# Editing a nanobody against an Agromyces MmcQ/YjbR protein

The target is an MmcQ/YjbR family DNA-binding protein from Agromyces.

Target sequence: MAVIDDVQALGAELERSYHATVRGRLKFRVGQMVYVAFSLDQRVMGFAFPKEERAALVAGNPRKFQMPSDSDLRFNWVHADLVALEPAEARELVVDAWRMVVPAKISRAYDLAHPAGPQ

Starting nanobody, numbered sequentially along the chain: QVQLQESGGGLVQPGGSLRLSCAASGFDFRYRRMYWVRQAPEKGLEWVSTISRDSLLIYYKDSVKGRFTVSRDNAKNTLYLQMNSLKPEDAAQYYCATPKGGGSIDNMYRGQGTQVTVSS

Structure prediction before any mutation:
């Protein structure tokens, strides 16, 4: 599955974003904030997501998404099964997670530099 | 400039229906996750529904699930909210929104809103 390679390349392109590997686990970071993290076997992607919306996301899509561990419930965080995601879907989740950890001006600069094409 | 303009609000009896529209311009609507949020008098902003750019992910606040349907027409840069079986607790100013950054519901681009009033 190429989804993790695609989102890894995407994370490398996002402003202020860098990769880190901690005990074999790949993470995408901005400063001290982790906004994407992978399980050791790279089957699960954790990502920044608004905690007030996450129960609804999981309930509506239980094959794709899972609640985080009890210790992570206090954070804006949710889990996805990578094999269940379409590549375009995974890219959208990574960009939106990154938007949560950068200032609005950085997020807007990204939008201006990455137009979808003519309307 | 991100511009969002909501319309379709009005006065309806309990059990009635309304269809809200949101016209978007100044950004590429096709690639943006979109939100409906609402605000009742003397209350904070409340998340209602989210729809992904290709409509593959759609989810709702529990209290509106089964009654509200969000949809989008990317060719027309328009977001919709079909509201059925309206209750007095649904009365609010409704806004369409898209995140600026930072993850806060208050840190979103949003329009001026459209008023939904439910009265007997």
């Amino acid at each position: 599955m190429a989804v993790i390679d695609d989102v890894q390349a995407l994370g490398a392109e996002l402003e202020r974003s860098y990769h880190a590997t901690v005990r074999g686990r790949l993470k995408f970071r901005v400063g001290q904030m982790v906004y994407v993290a992978f399980s050791l076997d790279q089957r699960v992607m954790g990502f920044a997501f608004p905690k007030e919306e996450r129960a609804a996301l999981v309930a509506g899509n239980p094959r794709k998404f899972q609640m985080p561990s009890d210790s992570d419930l206090r954070f804006n965080w949710v889990h996805a099964d990578l094999v269940a995601l379409e590549p375009a879907e995974a890219r959208e989740l990574v960009v939106d997670a990154w938007r949560m950890v950068v200032p609005a001006k950085i997020s807007r600069a990204y939008d201006l530099a990455h137009p979808a094409g003519p309307q | 400039q991100v511009q969002l303009q909501e319309s379709g609000g009005g006065l309806v009896q309990p059990g009635g229906s309304l269809r809200l529209s949101c016209a978007a311009s100044g950004f590429d609507f096709r690639y943006r996750r979109m939100y409906w949020v609402r605000q009742a008098p003397e209350k904070g902003l409340e998340w209602v529904s989210t729809i992904s750019r290709d409509s593959l992910l759609i989810y709702y606040k529990d209290s509106v699930k089964g009654r509200f349907t969000v949809s989008r027409d990317n060719a027309k840069n328009t977001l919709y909210l079909q509201m059925n079986s309206l209750k007095p607790e649904d009365a609010a100013q409704y806004y369409c929104a898209t995140p600026k950054g930072g993850g806060s519901i208050d840190n979103m681009y949003r329009g001026q809103g459209t008023q939904v009033t439910v009265s007997s």

Every structure and binding effect described here is computed, and none has been measured.

## CDR1 and its neighbouring loops

Step 1. What does D28L/T50K/Y109W, one edit in each binding loop, do to the starting parent?

Prediction: The variant is a poorer predicted binder and is dropped. In the parent, binder T50 hydrogen-bonds to target E53, while binder D28 and Y109 only graze the target. The variant cannot be placed reliably, so its contacts offer no explanation.

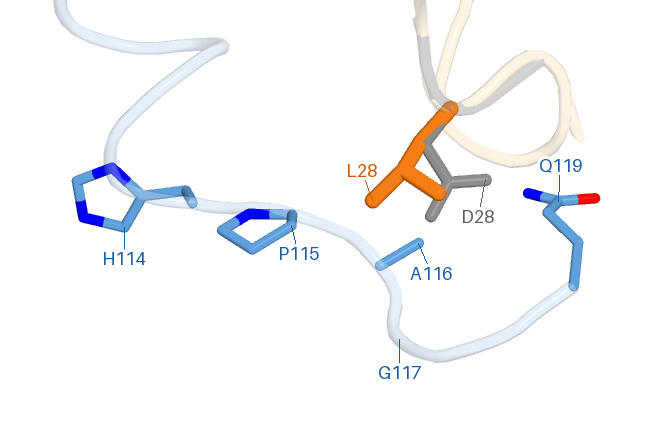
D28L overlaid on the parent's pose near target P115 and A116, with the old side chain gray, the new one orange and target residues blue. Only one of the repeated predictions is pictured each time, with dashes for its possible hydrogen bonds; the text follows the consensus of the predictions, so the two can differ.

Step 2. What happens with Y31N in CDR1?

Prediction: The modelled interface improves, and this variant becomes the parent. Like tyrosine, asparagine rests against target A116, but its hydrogen bond moves from the backbone of target A116 to that of H114. Binder Y35 also gains a hydrogen bond to target E53. The shorter amide may let CDR1 settle better against the target's C-terminal loop.

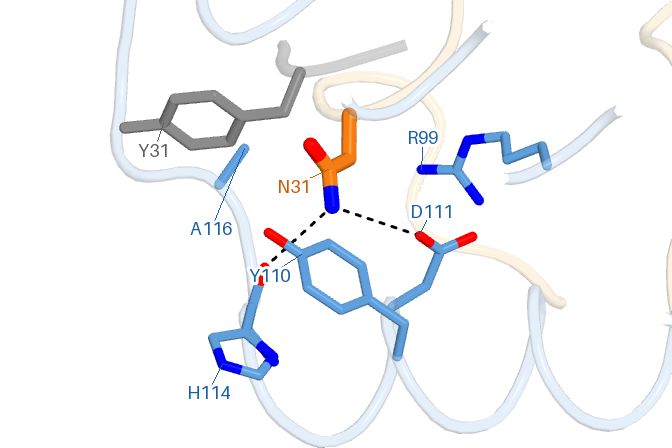
Y31N beside target H114 and A116.

Step 3. How does G101H in CDR3 fare?

Prediction: It is expected to diminish binding, so the parent stays. Glycine only brushes target R99, whereas histidine lies against target P103 and A104. Meanwhile, binder R32 loses its packing with target R99, which may offset the new contacts.

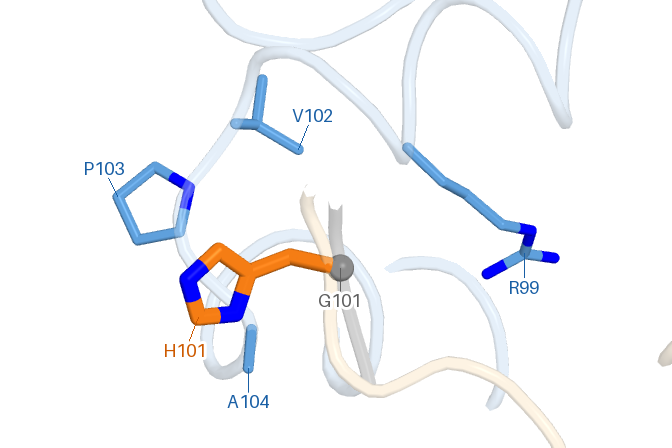
G101H near target R99, P103 and A104.

Step 4. What about R33K/R53D, spanning CDR1 and CDR2?

Prediction: The modelled interface deteriorates sharply, and the pair is discarded. The parent's R33 and R53 form salt bridges with target D96 and E92, respectively, while the variant finds no dependable pose. Aspartate could be repelled by this acidic helix, and lysine offers fewer hydrogen bonds than arginine, but the effects cannot be separated.

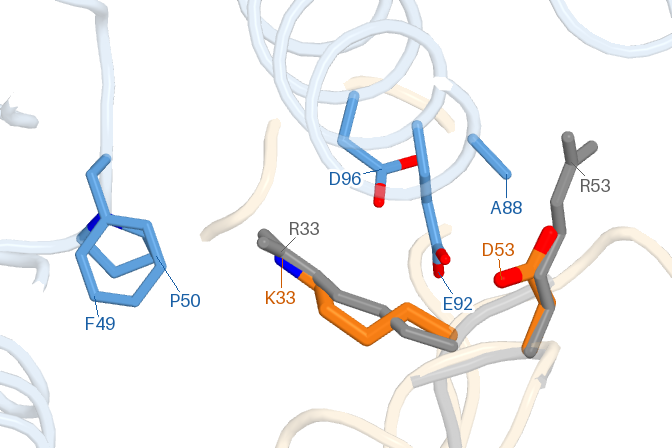
R33K/R53D overlaid on the parent's pose near target E92 and D96.

Step 5. What comes of S52R/L56V/G101D, in CDR2 and CDR3?

Prediction: This is a much poorer predicted binder, and the parent stands. All three original residues touch the target only lightly, with binder S52 near target E92. Arginine might crowd that spot, though without a trustworthy pose this is a guess.

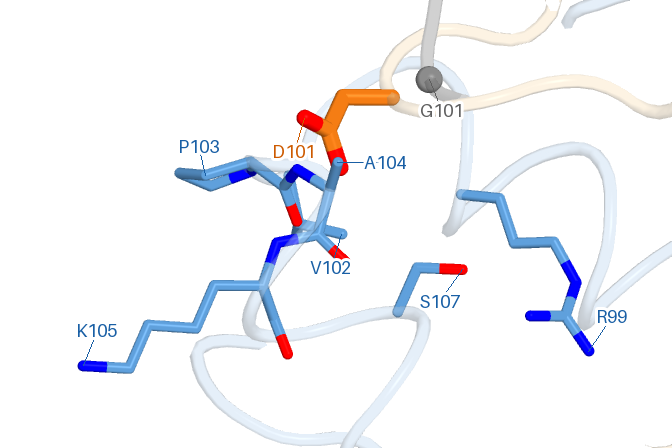
G101D overlaid on the parent's pose near target R99, P103 and K105.

Step 6. How do two histidines, R32H/G101H, affect the design?

Prediction: Predicted binding diminishes, and neither is kept. Binder R32 forms a salt bridge with target D111 and a hydrogen bond with target S107, while the shorter, mostly neutral histidine scarcely reaches D111. Binder H101 bonds to the backbone of target V102, apparently too little to compensate.

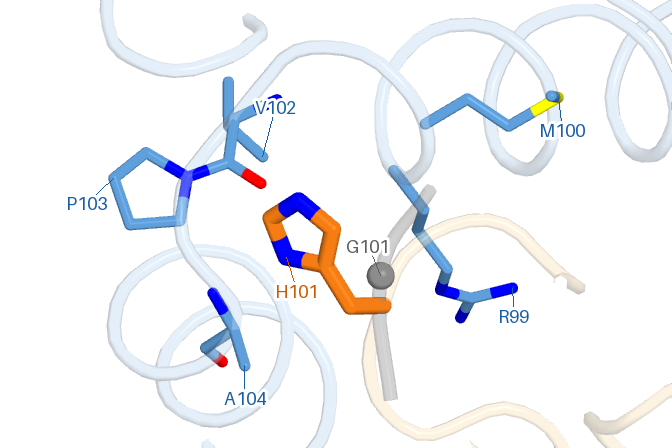
G101H with target V102, P103 and A104.

## CDR2 and the acidic helix

Step 7. What does D28I/L56K/L57F change?

Prediction: The modelled interface deteriorates, leaving the parent in place. Binder I28 trades a hydrogen bond to the target A116 backbone for packing against target D111 and P115, and binder K56 holds no lasting contact. Binder L57 nestles against target L57 and F65, but phenylalanine meets target E89 instead. The ring may fit that hydrophobic patch less well.

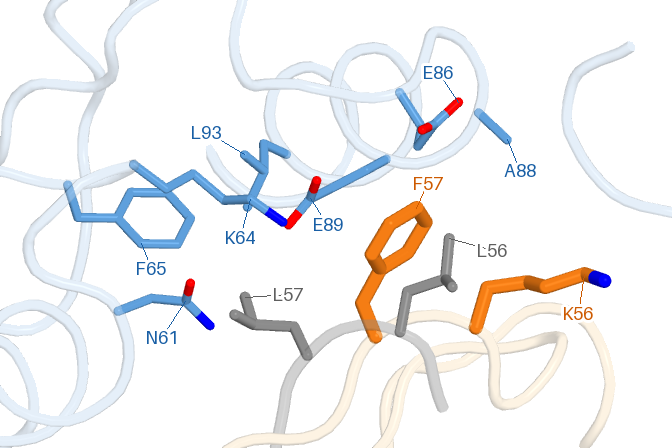
L56K/L57F near target K64, F65 and E89.

Step 8. What is the effect of R53Q alone?

Prediction: It is predicted to boost binding and is carried forward. Glutamine gives up the salt bridge and a hydrogen bond to target E92, still leans on that residue, and adds a hydrogen bond to target D96. Binder L56 also gains packing with target E89. Fit seems to matter more here than opposite charge.

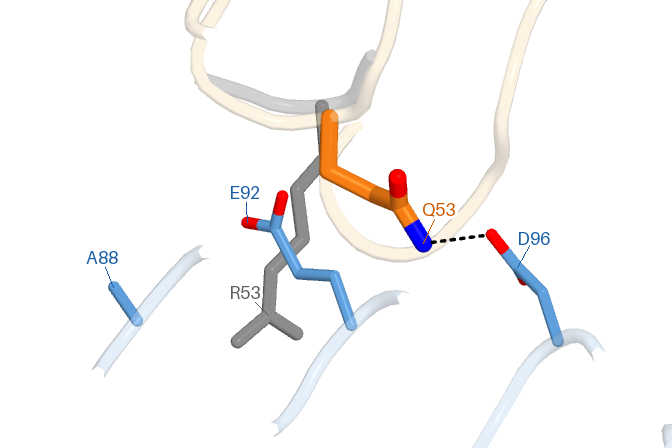
R53Q beside target E92 and D96.

## The loops around target positions 92 to 111

Step 9. How does G101H behave in this parent?

Prediction: The result is a poorer predicted binder, so glycine stays. Glycine skims target R99, and histidine only skims target R99, V102 and A104. These contacts do not explain the decline.

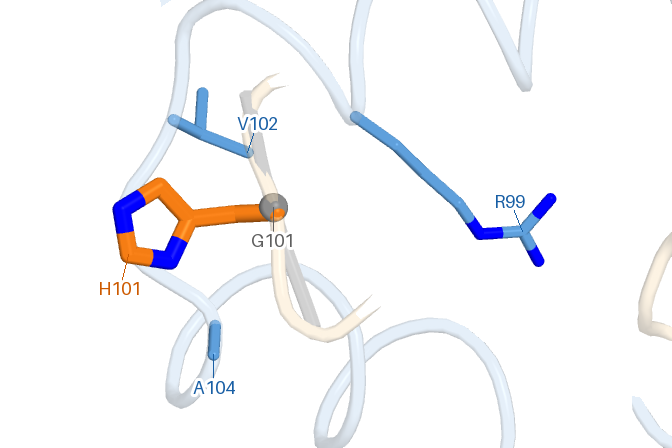
G101H near target R99, V102 and A104.

Step 10. Where does D28L/R32Y/Q53R lead?

Prediction: Modelled binding falls steeply, and the set is rejected. Binder L28 packs against target D111 and P115 but lacks aspartate's bond to the target A116 backbone. Binder Y32 hydrogen-bonds to target R99 and D111 but cannot form a salt bridge. Binder R53 regains its bridge to target E92 and loses the bond to target D96. Undoing step 8 probably accounts for part of the fall.

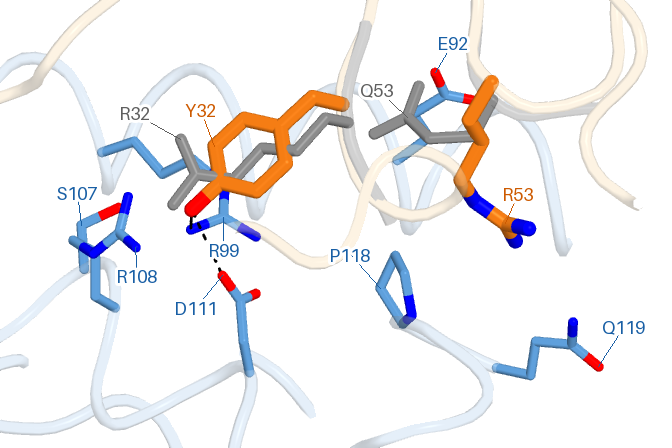
R32Y/Q53R with target E92, R99 and D111.

Step 11. And R32N/G102D?

Prediction: The pair is expected to diminish binding greatly and is set aside. It removes the arginine that pairs with target D111 and puts an acid in place of a flexible CDR3 glycine near target R99 and M100. No convincing complex emerges, so either edit could be responsible.

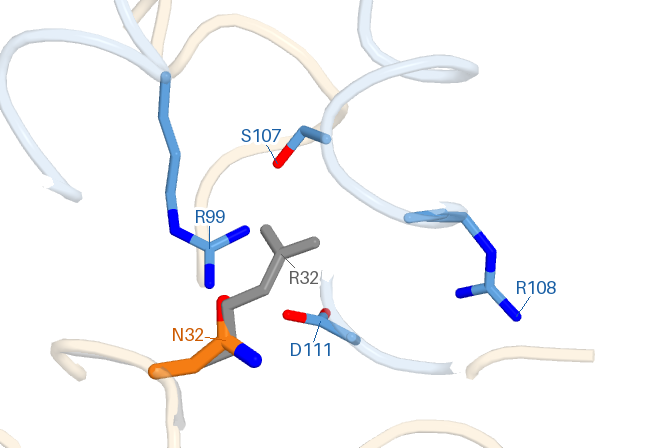
R32N overlaid on the parent's pose near target S107 and D111.

Step 12. What does N31Y/R33N do within CDR1?

Prediction: It makes a far poorer predicted binder, and the parent is retained. Binder N31 hydrogen-bonds with target R99 and H114, and binder R33 lies against target D96. The variant's placement is uncertain, but reversing step 2 and removing a positive charge beside an acid may both contribute.

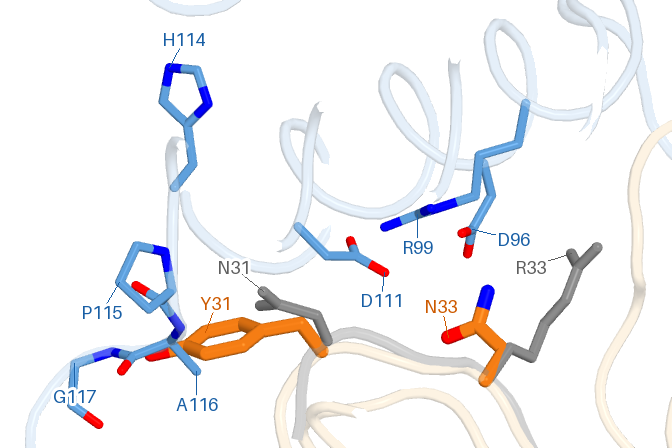
N31Y/R33N overlaid on the parent's pose near target D96, R99 and H114.

Step 13. How does D28P/D54G/G101H turn out?

Prediction: The modelled interface improves, and all three edits enter the parent. Binder P28 rests on target D111 in place of aspartate's bond to target A116. D54G removes a negative charge beside target E92 and allows a backbone hydrogen bond to it, plausibly relieving repulsion. Binder H101 bonds to the target V102 backbone and touches target P103. This step alone cannot divide the credit.

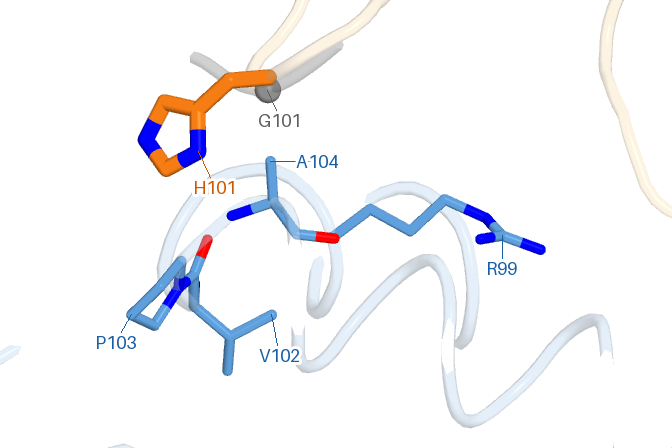
G101H beside target V102 and P103.

Step 14. What follows from P28T/R33K/I58K?

Prediction: Computed binding drops heavily, and the edits are discarded. In the parent, binder P28 meets target D111, binder R33 forms a salt bridge with target D96, and binder I58 grazes target N61. The variant has no reliable pose, as with both earlier replacements of R33. That points to the arginine, although it is never edited alone.

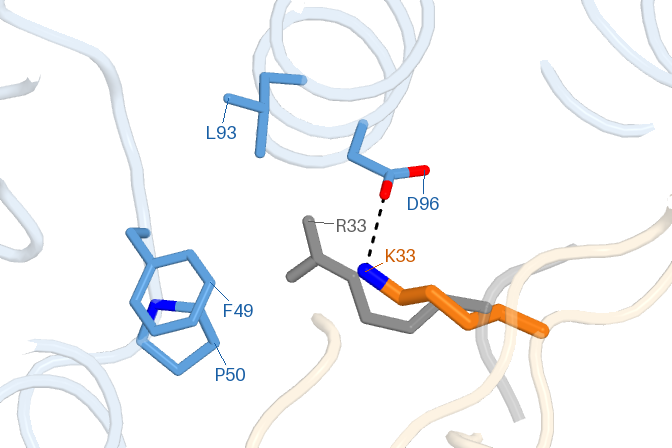
R33K near target F49, L93 and D96.

Step 15. What does Q53R/G54R/H101G bring?

Prediction: The modelled interface deteriorates greatly, so the parent remains. Binder R54 forms a salt bridge with target E92 but sits near target R91. Binder R53 loses the bond to target D96 and approaches target R99, and binder G101 gives up histidine's contacts. The helix's acids are flanked by arginines, which may repel added positive charge.

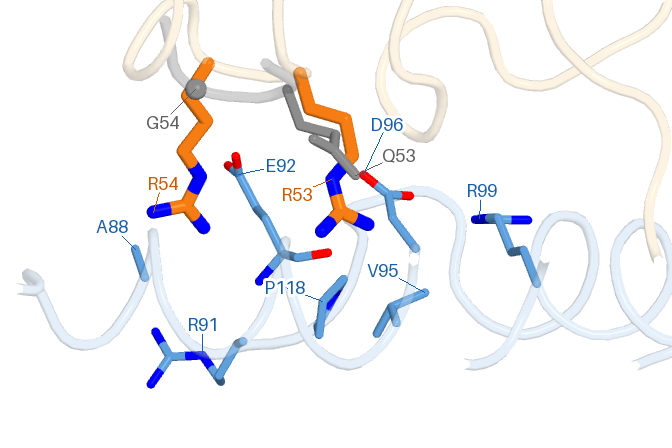
Q53R/G54R among target R91, E92, D96 and R99.

Step 16. What about H101G by itself?

Prediction: Predicted binding is essentially unchanged, and the parent keeps histidine. The contacts with target V102 and P103 vanish at little apparent cost. This suggests that D28P/D54G supplies the gain in step 13, and that the arginine pair drives the loss in step 15.

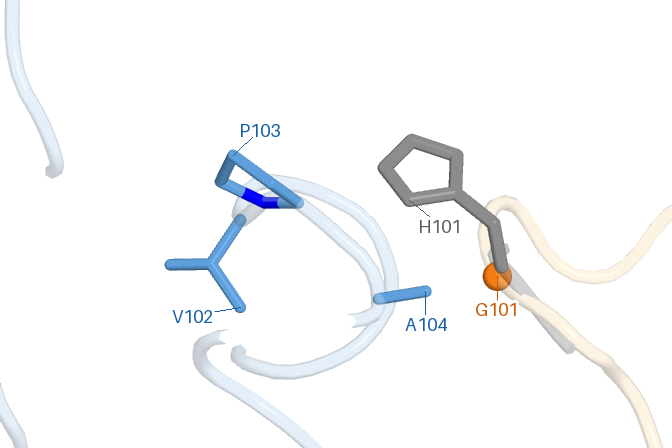
H101G near target V102, P103 and A104.

## CDR3, CDR2 and the helix around target E52

Step 17. How does D106Y/M108I in CDR3 compare with the parent?

Prediction: It is a better predicted binder and becomes the new parent. Binder D106 has no stable contact, whereas tyrosine lies against target E52, and binder R33 gains a salt bridge to target E53. Removing an acid near these glutamates may help. Binder position 108 makes no lasting contact before or after, though an indirect contribution is possible.

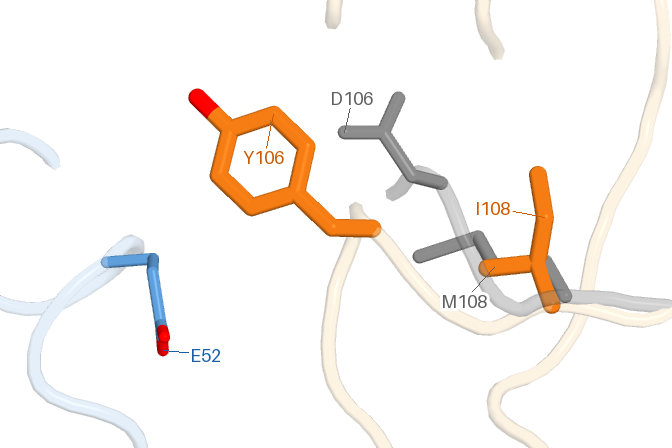
D106Y/M108I near target E52, with the old binder overlaid on the new pose.

Step 18. What results from L57A/I58F/Y106R?

Prediction: The trio is predicted to diminish binding and is not adopted. Alanine hardly reaches target L57, N61 and F65, where the binder's leucine packs, and binder R106 loses touch with target E52. Binder F58 adds a backbone hydrogen bond to target N61, but the lost packing probably outweighs it.

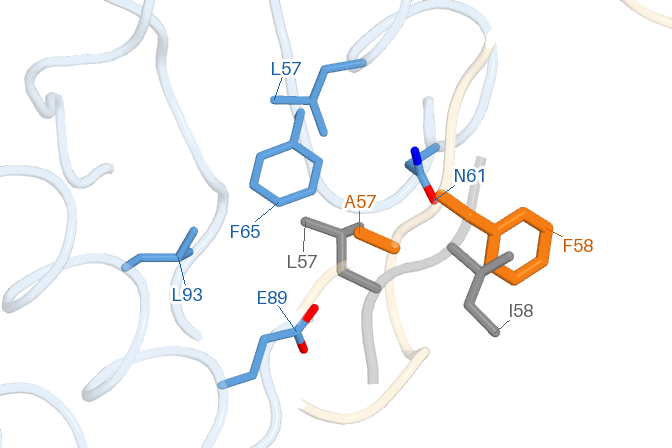
L57A/I58F beside target L57, N61 and F65.

Step 19. What does G54S/Y106L do?

Prediction: The modelled interface holds about level, and the parent stays. Binder S54 keeps the backbone hydrogen bond to target E92 and adds one from its side chain, while binder L106 packs against target E52 as tyrosine does. Both positions seem to tolerate substitutes that preserve their contacts.

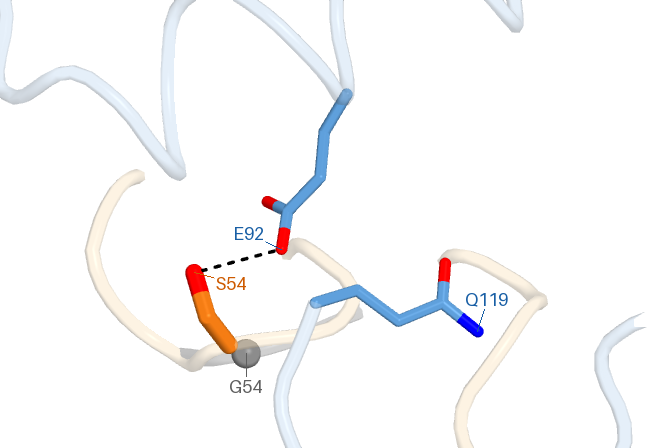
G54S near target E92 and Q119.

## The whole interface

The best design comes from step 17. It carries D28P/Y31N/R53Q/D54G/G101H/D106Y/M108I and is a far better predicted binder than the start, with a confidently modelled interface.

Final sequence: QVQLQESGGGLVQPGGSLRLSCAASGFPFRNRRMYWVRQAPEKGLEWVSTISQGSLLIYYKDSVKGRFTVSRDNAKNTLYLQMNSLKPEDAAQYYCATPKHGGSIYNIYRGQGTQVTVSS

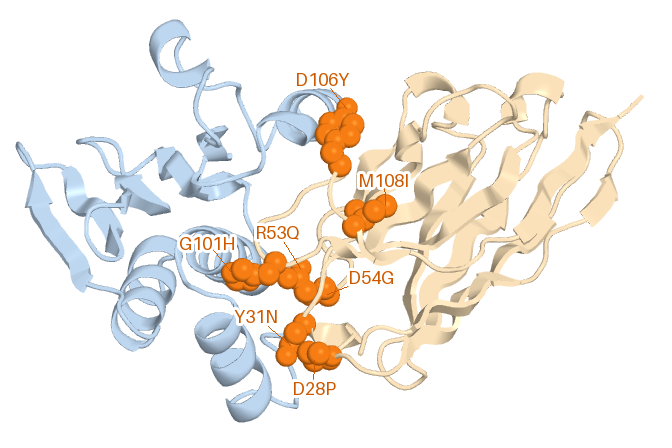
The final complex, with the target pale blue, the binder pale orange and side chains that differ from the start as orange spheres.

The predictions most clearly favor neutral amides at binder positions 31 and 53, each supported by a single edit. Binder N31 hydrogen-bonds to target D111 and the H114 backbone, and binder Q53 to target D96. They also favor keeping binder R33, which bridges target E53 and D96, and binder R32. Every variant replacing either arginine fares worse, though always alongside other edits.

Grouped edits further suggest a small, uncharged residue at binder position 54 beside target E92, leucine at binder position 57 against target L57 and F65, and tyrosine or leucine at binder position 106 against target E52. Proline is accommodated at binder position 28, while histidine at binder position 101 appears dispensable despite its contacts.

The modelled results argue against putting acids beside target E92, loading binder positions 53 and 54 with arginine, or shrinking or enlarging binder L57. Overall, they favor a binder that keeps its arginines at 32 and 33 and surrounds them with well-fitting neutral side chains.